Interviewer: The target is Sjogrens syndrome scleroderma autoantigen 1 from Thermofilaceae, and the sequence may be only one domain of it. The binder is an 80-residue minibinder. Here are both.
Target: MRACVWQSVLVPSVLENWENMSGEKAVITRMATLLKSGATMLNELCPVCKVPLFRLKTGEVLCPSCGQRFVLVSSDEEEIRARTALTLRNLEATVVEKIEFLRRKVAETESLDELIDAGKALATFLQVLEQARRVRISEQAPSG
Starting binder: DEERFEELLETFRKQFIELYEEFKRRRRDDEDDEETDRLFYYFEAAFEKLLEEFLEEYPDDDGGEEVFEIFERIFRRFLN

In silico complex, binder last:
């Protein structure tokens, strides 16, 4: 898994001089602060600073040393794309089975509350099916 | 409570060593040992600092349960 920089980073020229004097201890302290705030330490290192990356509760991934934001990507993107497509096809099949189950519930029940609940569930699963198909088709497209 | 801190630190270090060895057993042979060592160096250092700060902030608290919950959550992610 590789980290990619996709967001701008604070200009570090002044900070570089500061960090040379006490950087590791400050980084460890920032890590502890991040952990107290609920951030998660990842098993991936910053490609520049070689310290562990952290995922914030917001979902953002950052380096506690330089503050850069990252997106993690796999080194085997084509293999993962193919496996993702297969997983999504299996998900589509499962969702279709649940839609059929809900269709039977709608046909069998006479309770208005149950009809409304089943209708909401059907709408949700139809959206899941559409999104899974869109993602799967997008993941199977060759680059170029 | 230096004795309590040292007891908690000993417990943490035992669990940390088990995590480190299990992680090495599960990782592929093509993984860089230097990267693994750096990862776990900072993992250990960050949690020791967290434990120290927790006991300074809550000297009456009984044994750092919150810190160990954070450790176990991240531990499970590293093994998966």
């Amino acid at each position: 898994m590789r980290a990619c920089v996709w967001q701008s980073v604070l200009v570090p020229s002044v900070l570089e001089n500061w960090e040379n004097m006490s950087g590791e201890k400050a980084v460890i302290t920032r890590m502890a602060t991040l952990l107290k705030s609920g951030a998660t330490m990842l098993n991936e290192l910053c490609p520049v600073c070689k310290v562990p990356l952290f995922r914030l509760k917001t979902g953002e991934v950052l380096c506690p040393s330089c503050g850069q934001r990252f997106v993690l990507v796999s080194s085997d993107e084509e293999e993962i794309r193919a496996r993702t497509a297969l997983t999504l096809r299996n998900l589509e099949a499962t969702v279709v089975e649940k839609i059929e189950f809900l269709r039977r519930k709608v046909a069998e029940t006479e309770s208005l509350d149950e009809l409304i609940d089943a209708g909401k569930a059907l709408a949700t699963f139809l959206q899941v099916l559409e999104q899974a198909r869109r993602v799967r088709i997008s993941e199977q497209a060759p680059s170029g | 409570d230096e004795e309590r801190f040292e007891e908690l630190l000993e417990t943490f270090r035992k669990q940390f060593i088990e995590l480190y060895e299990e992680f090495k057993r599960r990782r592929r042979d093509d993984e860089d040992d230097e990267e693994t060592d750096r990862l776990f160096y900072y993992f250990e250092a960050a949690f020791e600092k967290l434990l120290e700060e927790f006991l300074e902030e809550y000297p009456d608290d009984d044994g750092g349960e919150e810190v160990f919950e954070i450790f176990e959550r991240i531990f499970r992610r590293f093994l998966n």
Where on the target does the binder sit?

Designer: On a mostly greasy patch with charged edges. One part is helical: the target's Glu24, Ile28, Thr29, Met31, Ala32, Leu35 and Lys36. The rest is loop: Thr40 to Asn43, Leu45, and Cys49 to Pro52. The binder's helix 2 covers most of this, and helix 3 adds Ile70, Ile74, Arg77 and Phe78. All structures and rankings here are computed, not measured, so real binding could turn out differently.

Interviewer: The starting design is the first reference. Begin with K49E. Lys49 is in the binder's helix 2, lying against the target's Ile28, Thr29 and Ala32. What does reversing its charge do?

Designer: It ranks worse, so the reference stays. Glu49 keeps touching Ile28 and Ala32, hydrogen-bonds to Thr29 and forms a salt bridge with the target's Lys25. On paper that is no poorer than what Lys49 has, so the contacts don't explain the drop.

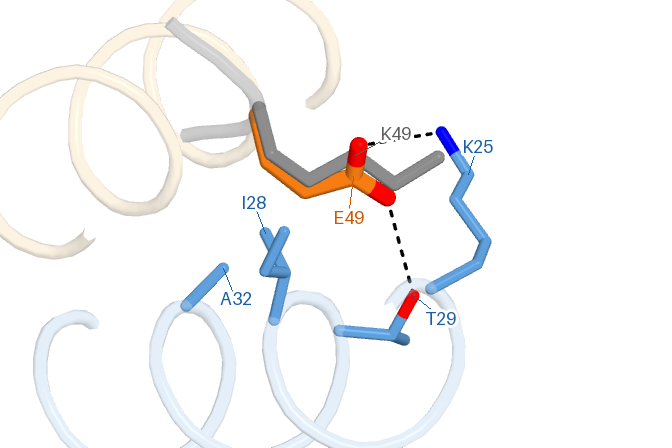
Close-up of K49E, with the old side chain in gray, the new one in orange and the target's Lys25, Ile28, Thr29 and Ala32 in blue. Here and below, any dashes link polar atoms that lie close in one sampled model; the description keeps to bonds found in a majority of the models.

Interviewer: One position along is Leu50, which rests on the target's Leu35 and Lys36. The next step is L50Q.

Designer: Computed binding goes down sharply, and Leu50 remains. Gln50 only grazes Ala32, Leu35 and Lys36, and the binder's Phe78 also loses Met41 and Leu42. A likely reason is that a polar amide is a poor substitute for a greasy side chain beside Leu35.

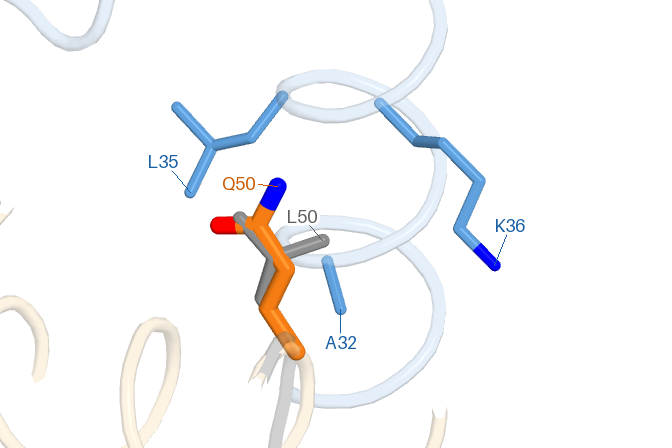
Close-up of L50Q beside the target's Ala32, Leu35 and Lys36.

Interviewer: Now a pair, L19M/N80P. Leu19 is in helix 1 and Asn80 is the binder's last residue; neither has a steady contact with the target. What happens?

Designer: The pair underperforms the reference in silico and is dropped. Met19 reaches the target's Met41 and Pro80 touches nothing, but the whole binder shifts. Arg77 loses Thr40, and Phe78 loses Met41 and Leu42. The lost helix 3 contacts may outweigh the one Met19 gains, though this step can't say which mutation is responsible.

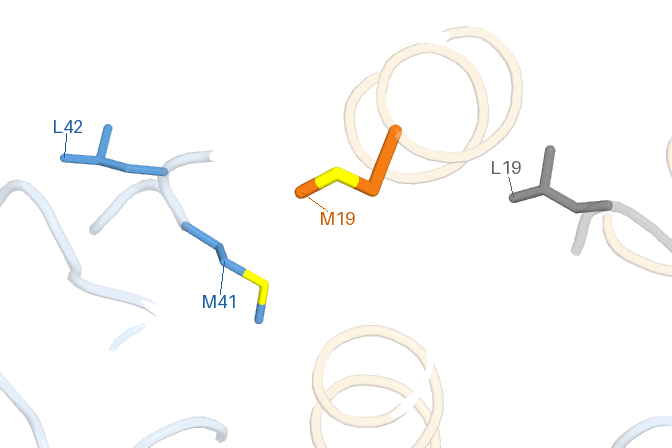
Close-up of L19M, with the old binder laid onto the new pose, near the target's Met41 and Leu42.

Interviewer: Next is E57M. Glu57, in helix 2, makes a salt bridge with the target's Lys36.

Designer: That mutation is predicted to be deleterious, so Glu57 stays. Methionine has no charge to offer Lys36 and makes only slight contact with it. Phe78 and Arg77 also lose their hold on the loop at Thr40 to Leu42. The simplest inference is that Lys36 prefers a negative partner.

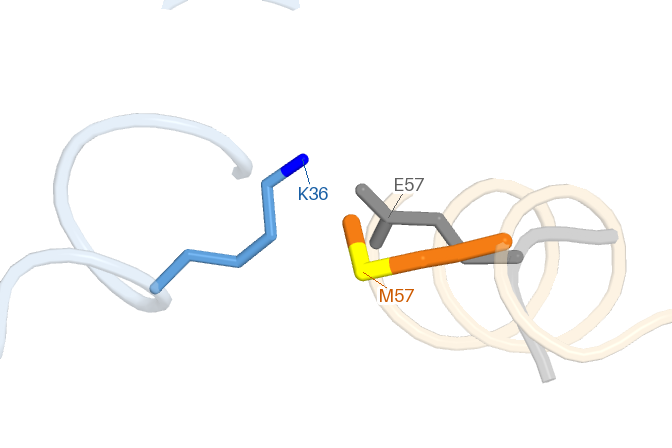
Close-up of E57M beside the target's Lys36.

Interviewer: What about R73L, in helix 3? Arg73 has no steady contact with the target.

Designer: It ranks worse, and the reference keeps Arg73. Leu73 doesn't touch the target either. Changes appear elsewhere: Arg38 picks up Leu45, while Arg77 loses Thr40 and Phe78 loses Met41 and Leu42. Those losses fit the poorer ranking, but why a change at position 73 would cause them isn't clear.

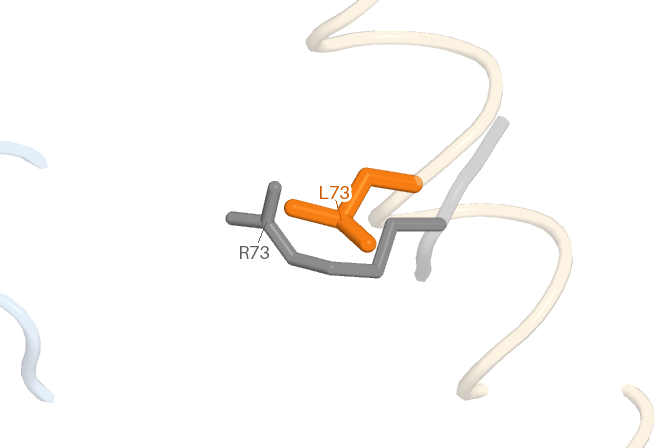
Close-up of R73L, with the old binder laid onto the new pose and no target residue close enough to draw.

Interviewer: Another pair: A45E/F78D. Ala45 sits on the target's Ile28, and Phe78 in helix 3 covers Met41, Leu42 and Asn43.

Designer: Computed binding goes down, and neither mutation is kept. Glu45 still touches Ile28, but Asp78 loses all three of Phe78's contacts. Helix 1 compensates in part: Phe12 meets Leu35, and Gln15 touches Thr40 and hydrogen-bonds to the backbone of Met41. Meanwhile Glu57 loses its salt bridge with Lys36. A small, charged aspartate is a poor match for a greasy loop, which may be part of the cause, but the two mutations aren't separated.

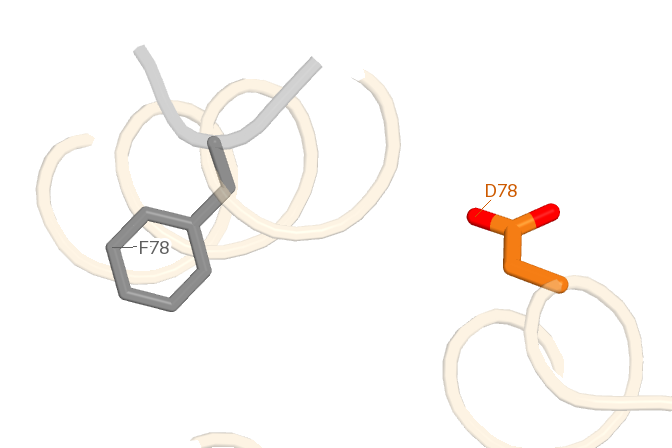
Close-up of F78D, with the old binder laid onto the new pose and no target residue close enough to draw.

Interviewer: Then R38Y. Arg38, in helix 2, lies against the target's Lys50 and hydrogen-bonds to its backbone. Can an aromatic ring do the job?

Designer: Not according to the model: R38Y underperforms in silico, and Arg38 is retained. Tyr38 still covers Lys50 and adds Leu45, but the hydrogen bond is gone. Losing that polar link is the likeliest cost.

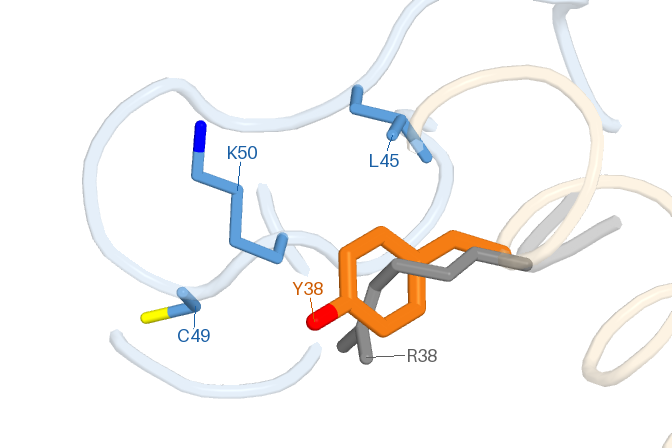
Close-up of R38Y near the target's Leu45, Cys49 and Lys50.

Interviewer: Leu39 is next door, touching the target's Asn43, Leu45 and Pro52. The step is L39Y.

Designer: It ranks worse than the reference, so Leu39 stays, even though Tyr39 gains contacts. It keeps all three, adds Met41 and Leu42, and hydrogen-bonds to Leu42's backbone. But Phe78 loses Met41 and Leu42, the very residues Tyr39 takes up. Perhaps the larger ring crowds Phe78 out.

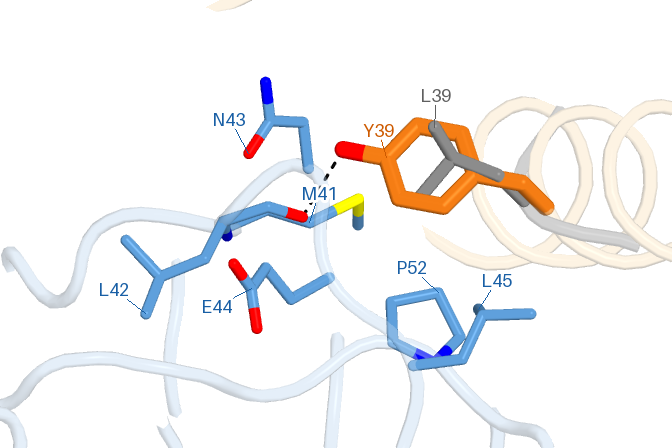
Close-up of L39Y among the target's Met41, Leu42, Asn43, Glu44, Leu45 and Pro52.

Interviewer: Back to Glu57, this time with E57T, a smaller polar residue.

Designer: This one is also predicted to be deleterious, and Glu57 remains. Thr57 has no steady contact with the target, so the salt bridge with Lys36 disappears, and Phe78 loses Leu42. Neither the greasy methionine nor the short, neutral threonine replaces the charge.

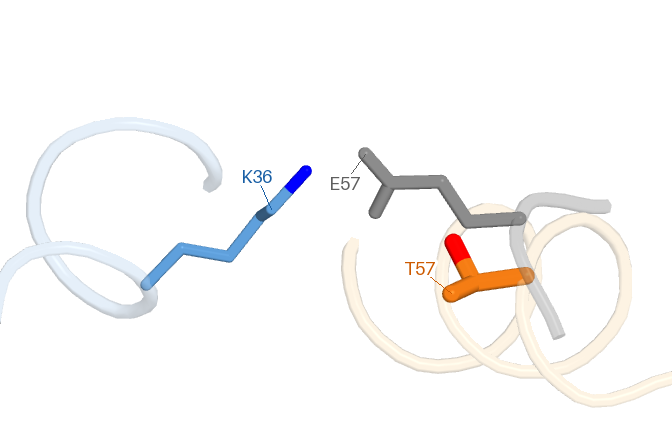
Close-up of E57T beside the target's Lys36.

Interviewer: E31L is next. Glu31 is in the loop leading into helix 2 and has no steady contact with the target.

Designer: E31L outperforms the reference in silico, so it is carried forward: the new reference has Leu31. The direct gain looks small. Leu31 just brushes the target's Asn43, and elsewhere the binder's Phe54 now touches Lys36. Those contacts are too slight to explain the improvement with any confidence.

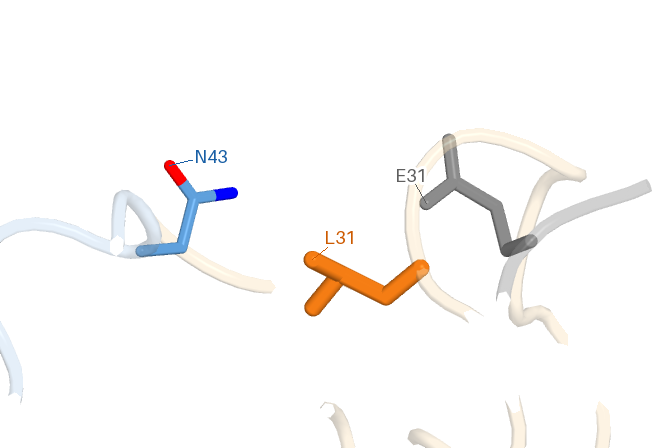
Close-up of E31L near the target's Asn43.

Interviewer: With Leu31 in place, the next mutation is E35K. Glu35 is in helix 2, against the target's Leu45.

Designer: Computed binding goes down by a wide margin, and Glu35 is kept. Locally, Lys35 looks well placed: it still touches Leu45, forms a salt bridge with the target's Glu44 and hydrogen-bonds to Asn43's backbone. Against that, Phe54 loses Lys36 and Ile74 loses Met41. Those losses may contribute, but they hardly account for so large a fall.

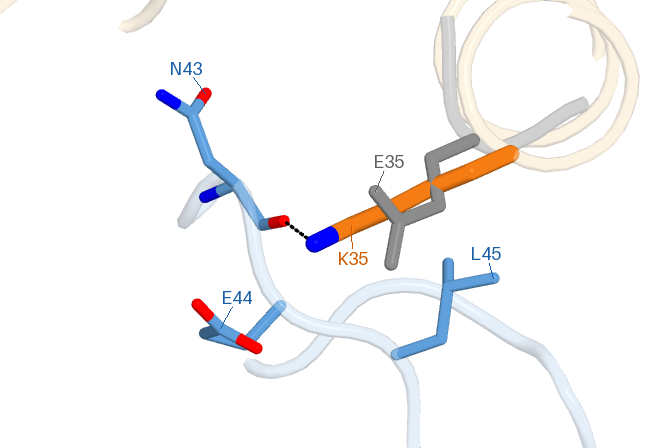
Close-up of E35K, with the old binder laid onto the new pose, near the target's Asn43, Glu44 and Leu45.

Interviewer: Now F47L/L50Q. Phe47 and Leu50 both touch the target's Leu35.

Designer: The pair ranks far worse and goes no further. Leu47 no longer reaches the target, Gln50 touches Ala32 and Leu35 but not Lys36, and Phe54 and Phe78 each lose a contact. L50Q alone is already strongly unfavorable in the earlier reference, so it probably accounts for much of this. What F47L adds is unknown.

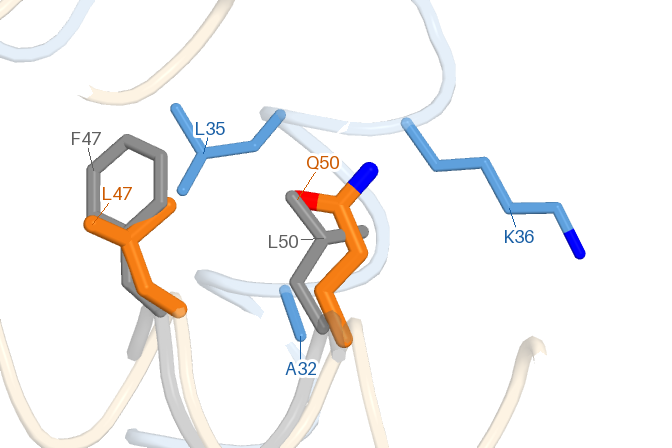
Close-up of F47L/L50Q near the target's Ala32, Leu35 and Lys36.

Interviewer: K49Q/L50I is gentler on paper: a neutral side chain for Lys49, and another greasy one for Leu50.

Designer: Even so, it is predicted to be strongly deleterious, and the reference is unchanged. Gln49 loses Ile28, whereas Ile50 touches Ala32, Leu35 and Lys36. The pose moves, costing Phe47 its contact with Leu35, Phe54 its contact with Lys36 and Ile74 its contact with Met41. Isoleucine is as greasy as leucine but branches differently, so shape may matter at position 50. The pairing leaves that open.

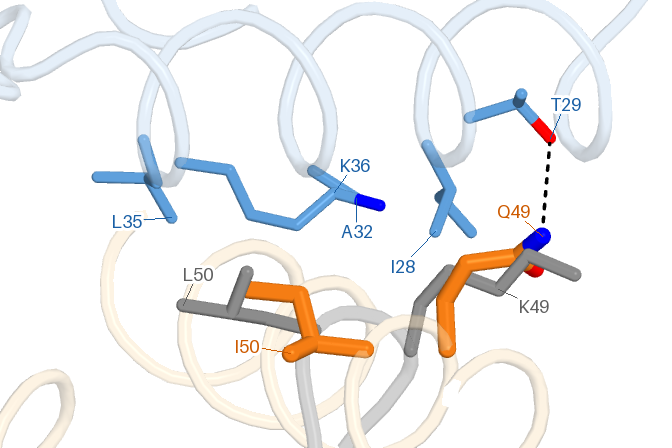
Close-up of K49Q/L50I near the target's Ile28, Thr29, Ala32, Leu35 and Lys36.

Interviewer: Next comes R38Y/L50Y, which puts a tyrosine at both positions.

Designer: It ranks far below the reference, so both originals stay. Tyr38 again swaps the hydrogen bond to Lys50's backbone for contact with Leu45. Tyr50 keeps Lys36 but loses Leu35, and Phe47, Phe54 and Ile74 lose contacts too. A bulky, partly polar ring may fit poorly at position 50, but the two mutations can't be judged separately here.

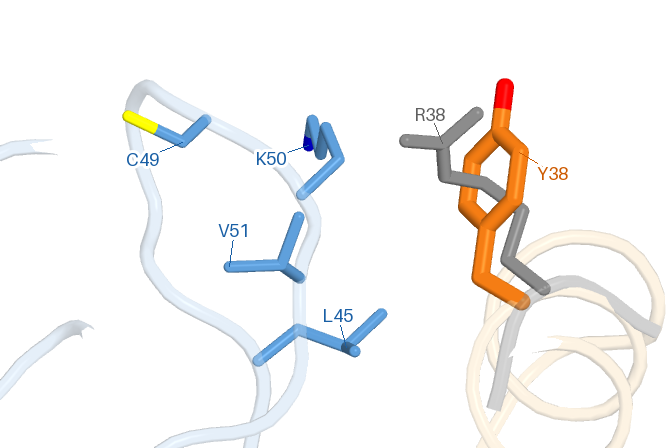
Close-up of R38Y near the target's Leu45, Cys49, Lys50 and Val51.

Interviewer: Phe78 was changed earlier only as part of a pair. What does F78T do by itself?

Designer: Computed binding falls steeply, and Phe78 stays. Thr78 makes only faint contact with Leu35, Thr40 and Met41, where Phe78 covers Met41, Leu42 and Asn43. Ile74 shifts from Met41 to Leu35, and Phe23's new contact with Asn43 doesn't make up the difference. Threonine is probably too small and too polar to cover this loop.

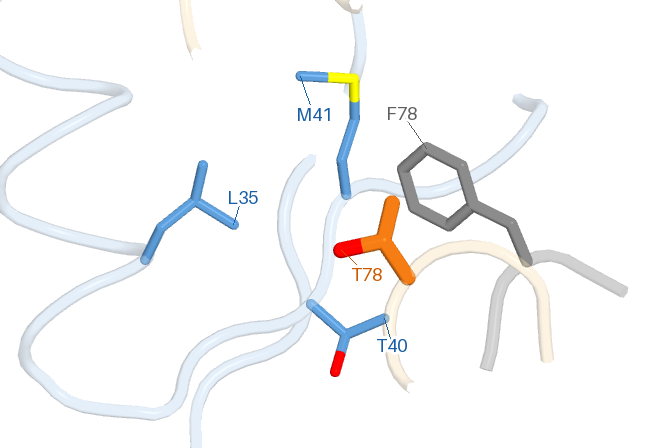
Close-up of F78T, with the old binder laid onto the new pose, near the target's Leu35, Thr40 and Met41.

Interviewer: Position 38 again, with R38F: a ring with no hydroxyl.

Designer: R38F underperforms the reference in silico, and Arg38 holds its place. Phe38 still rests on Lys50 but cannot make the side-chain hydrogen bond to its backbone. That matches the tyrosine result: both rings keep the contact with Lys50, and both lose the polar link.

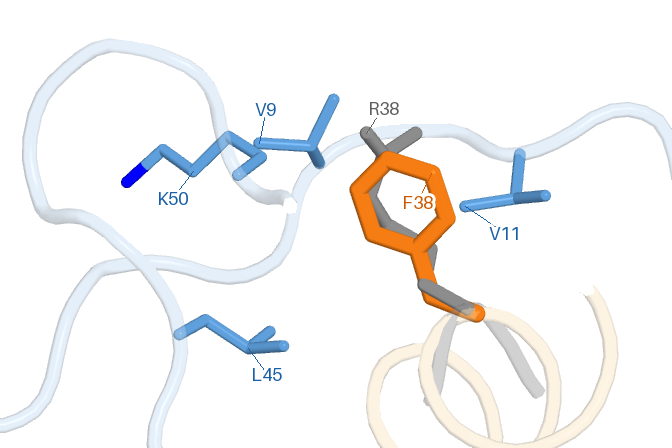
Close-up of R38F, with the old binder laid onto the new pose, near the target's Val9, Val11, Leu45 and Lys50.

Interviewer: Then D30K/A46V. Asp30, at the end of helix 1, makes slight contact with the target's Arg2. Ala46, in helix 2, touches Met31.

Designer: The pair ranks better, so both mutations are carried forward alongside Leu31. Val46 keeps Met31 and adds Met41, while Lys30 has no steady contact. Around them, Leu50 gains Ala32 and Phe71 gains Leu35, though Phe47 loses Leu35. A slightly larger greasy side chain between two methionines is a sensible reason for the gain, but D30K isn't tested separately and may share the credit.

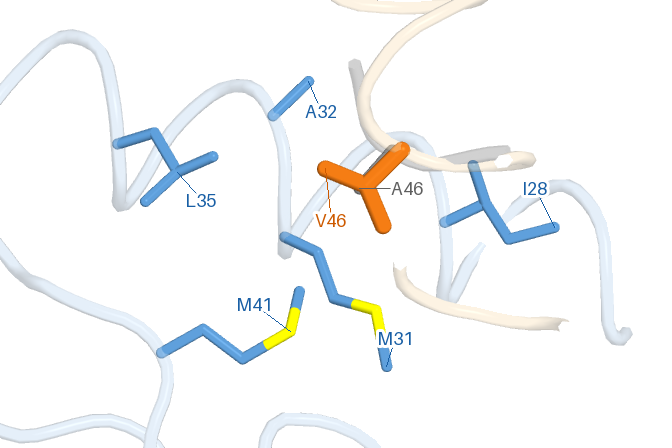
Close-up of A46V among the target's Ile28, Met31, Ala32, Leu35 and Met41.

Interviewer: N80P returns without L19M, now in the updated reference.

Designer: By itself it is predicted to be strongly deleterious, and Asn80 stays. Neither residue touches the target, but Glu57 loses its salt bridge with Lys36. That loss fits the poorer results of the two Glu57 mutations, though how a proline at the chain's end brings it about isn't evident.

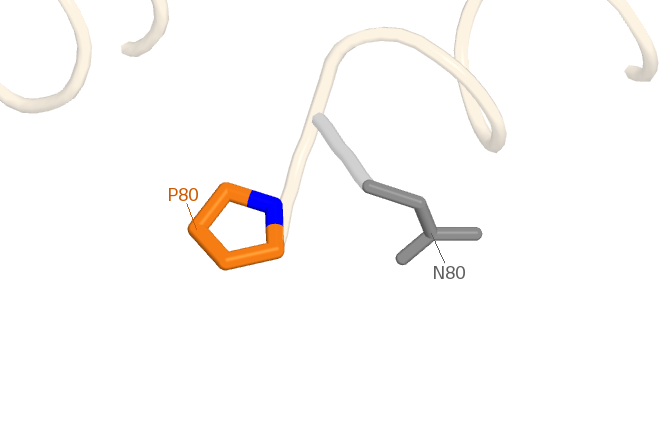
Close-up of N80P, with the old binder laid onto the new pose and no target residue close enough to draw.

Interviewer: And R4E, a charge reversal near the start of helix 1?

Designer: It ranks worse, so Arg4 is kept. Neither side chain has a steady contact with the target, and nothing else at the interface changes, so the contacts offer no explanation.

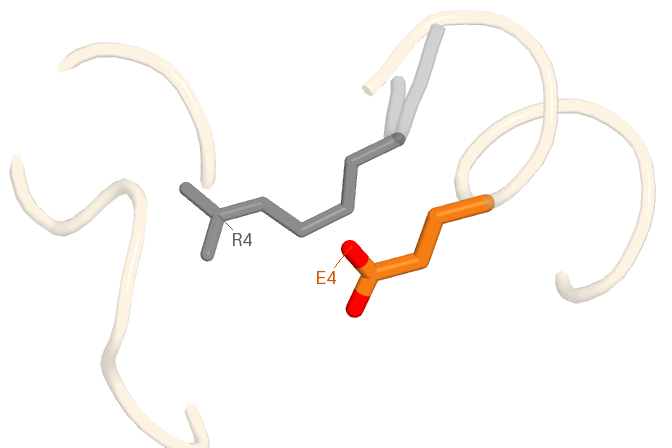
Close-up of R4E, with no target residue close enough to draw.

Interviewer: Which design is best overall?

Designer: The reference with E31L and D30K/A46V, which ranks far better than the starting design.
Final binder: DEERFEELLETFRKQFIELYEEFKRRRRDKLDDEETDRLFYYFEAVFEKLLEEFLEEYPDDDGGEEVFEIFERIFRRFLN

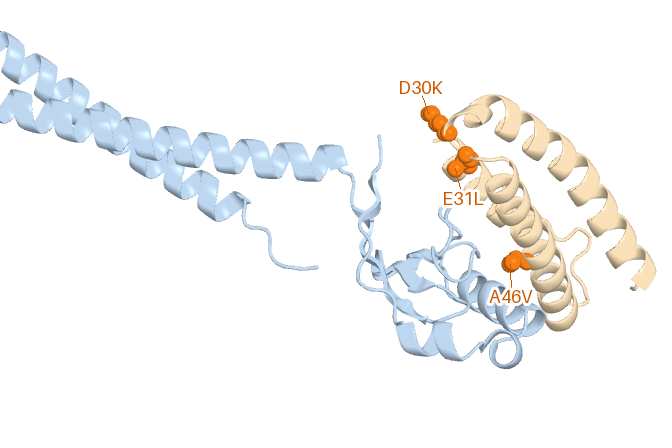
The whole final complex, with the target in pale blue, the binder in pale orange and the side chains that differ from the start as orange spheres.

Interviewer: So what does this target want from a binder?

Designer: The predictions favor a greasy core with a few well-placed polar groups around it. At position 50, leucine sits against Ala32, Leu35 and Lys36. Glutamine is strongly unfavorable there, and isoleucine and tyrosine also do badly, though each is tried only alongside another mutation. At position 78, a large aromatic suits Met41, Leu42 and Asn43; threonine falls well short, and aspartate fares poorly in its pair. Leucine is preferred to tyrosine at position 39, so more contacts don't guarantee a better ranking. Valine at position 46 looks promising between Met31 and Met41, with the reservation that it arrives together with D30K.

Around that core, the model favors glutamate at position 57, facing Lys36, over methionine or threonine. It favors arginine at position 38, where the side chain hydrogen-bonds to Lys50's backbone, over either aromatic tried. Glu35 and Lys49 are also better left alone: reversing either charge hurts, even though the new residues find partners of their own.

Positions away from the interface matter too. Leucine at position 31 helps, while proline at position 80, leucine at 73 and glutamate at 4 all hurt, for reasons the contacts don't make clear. What to avoid, then, is putting polar or undersized side chains into the greasy core, giving up the polar links to Lys36 and Lys50, and assuming that a residue with no contact is free to change.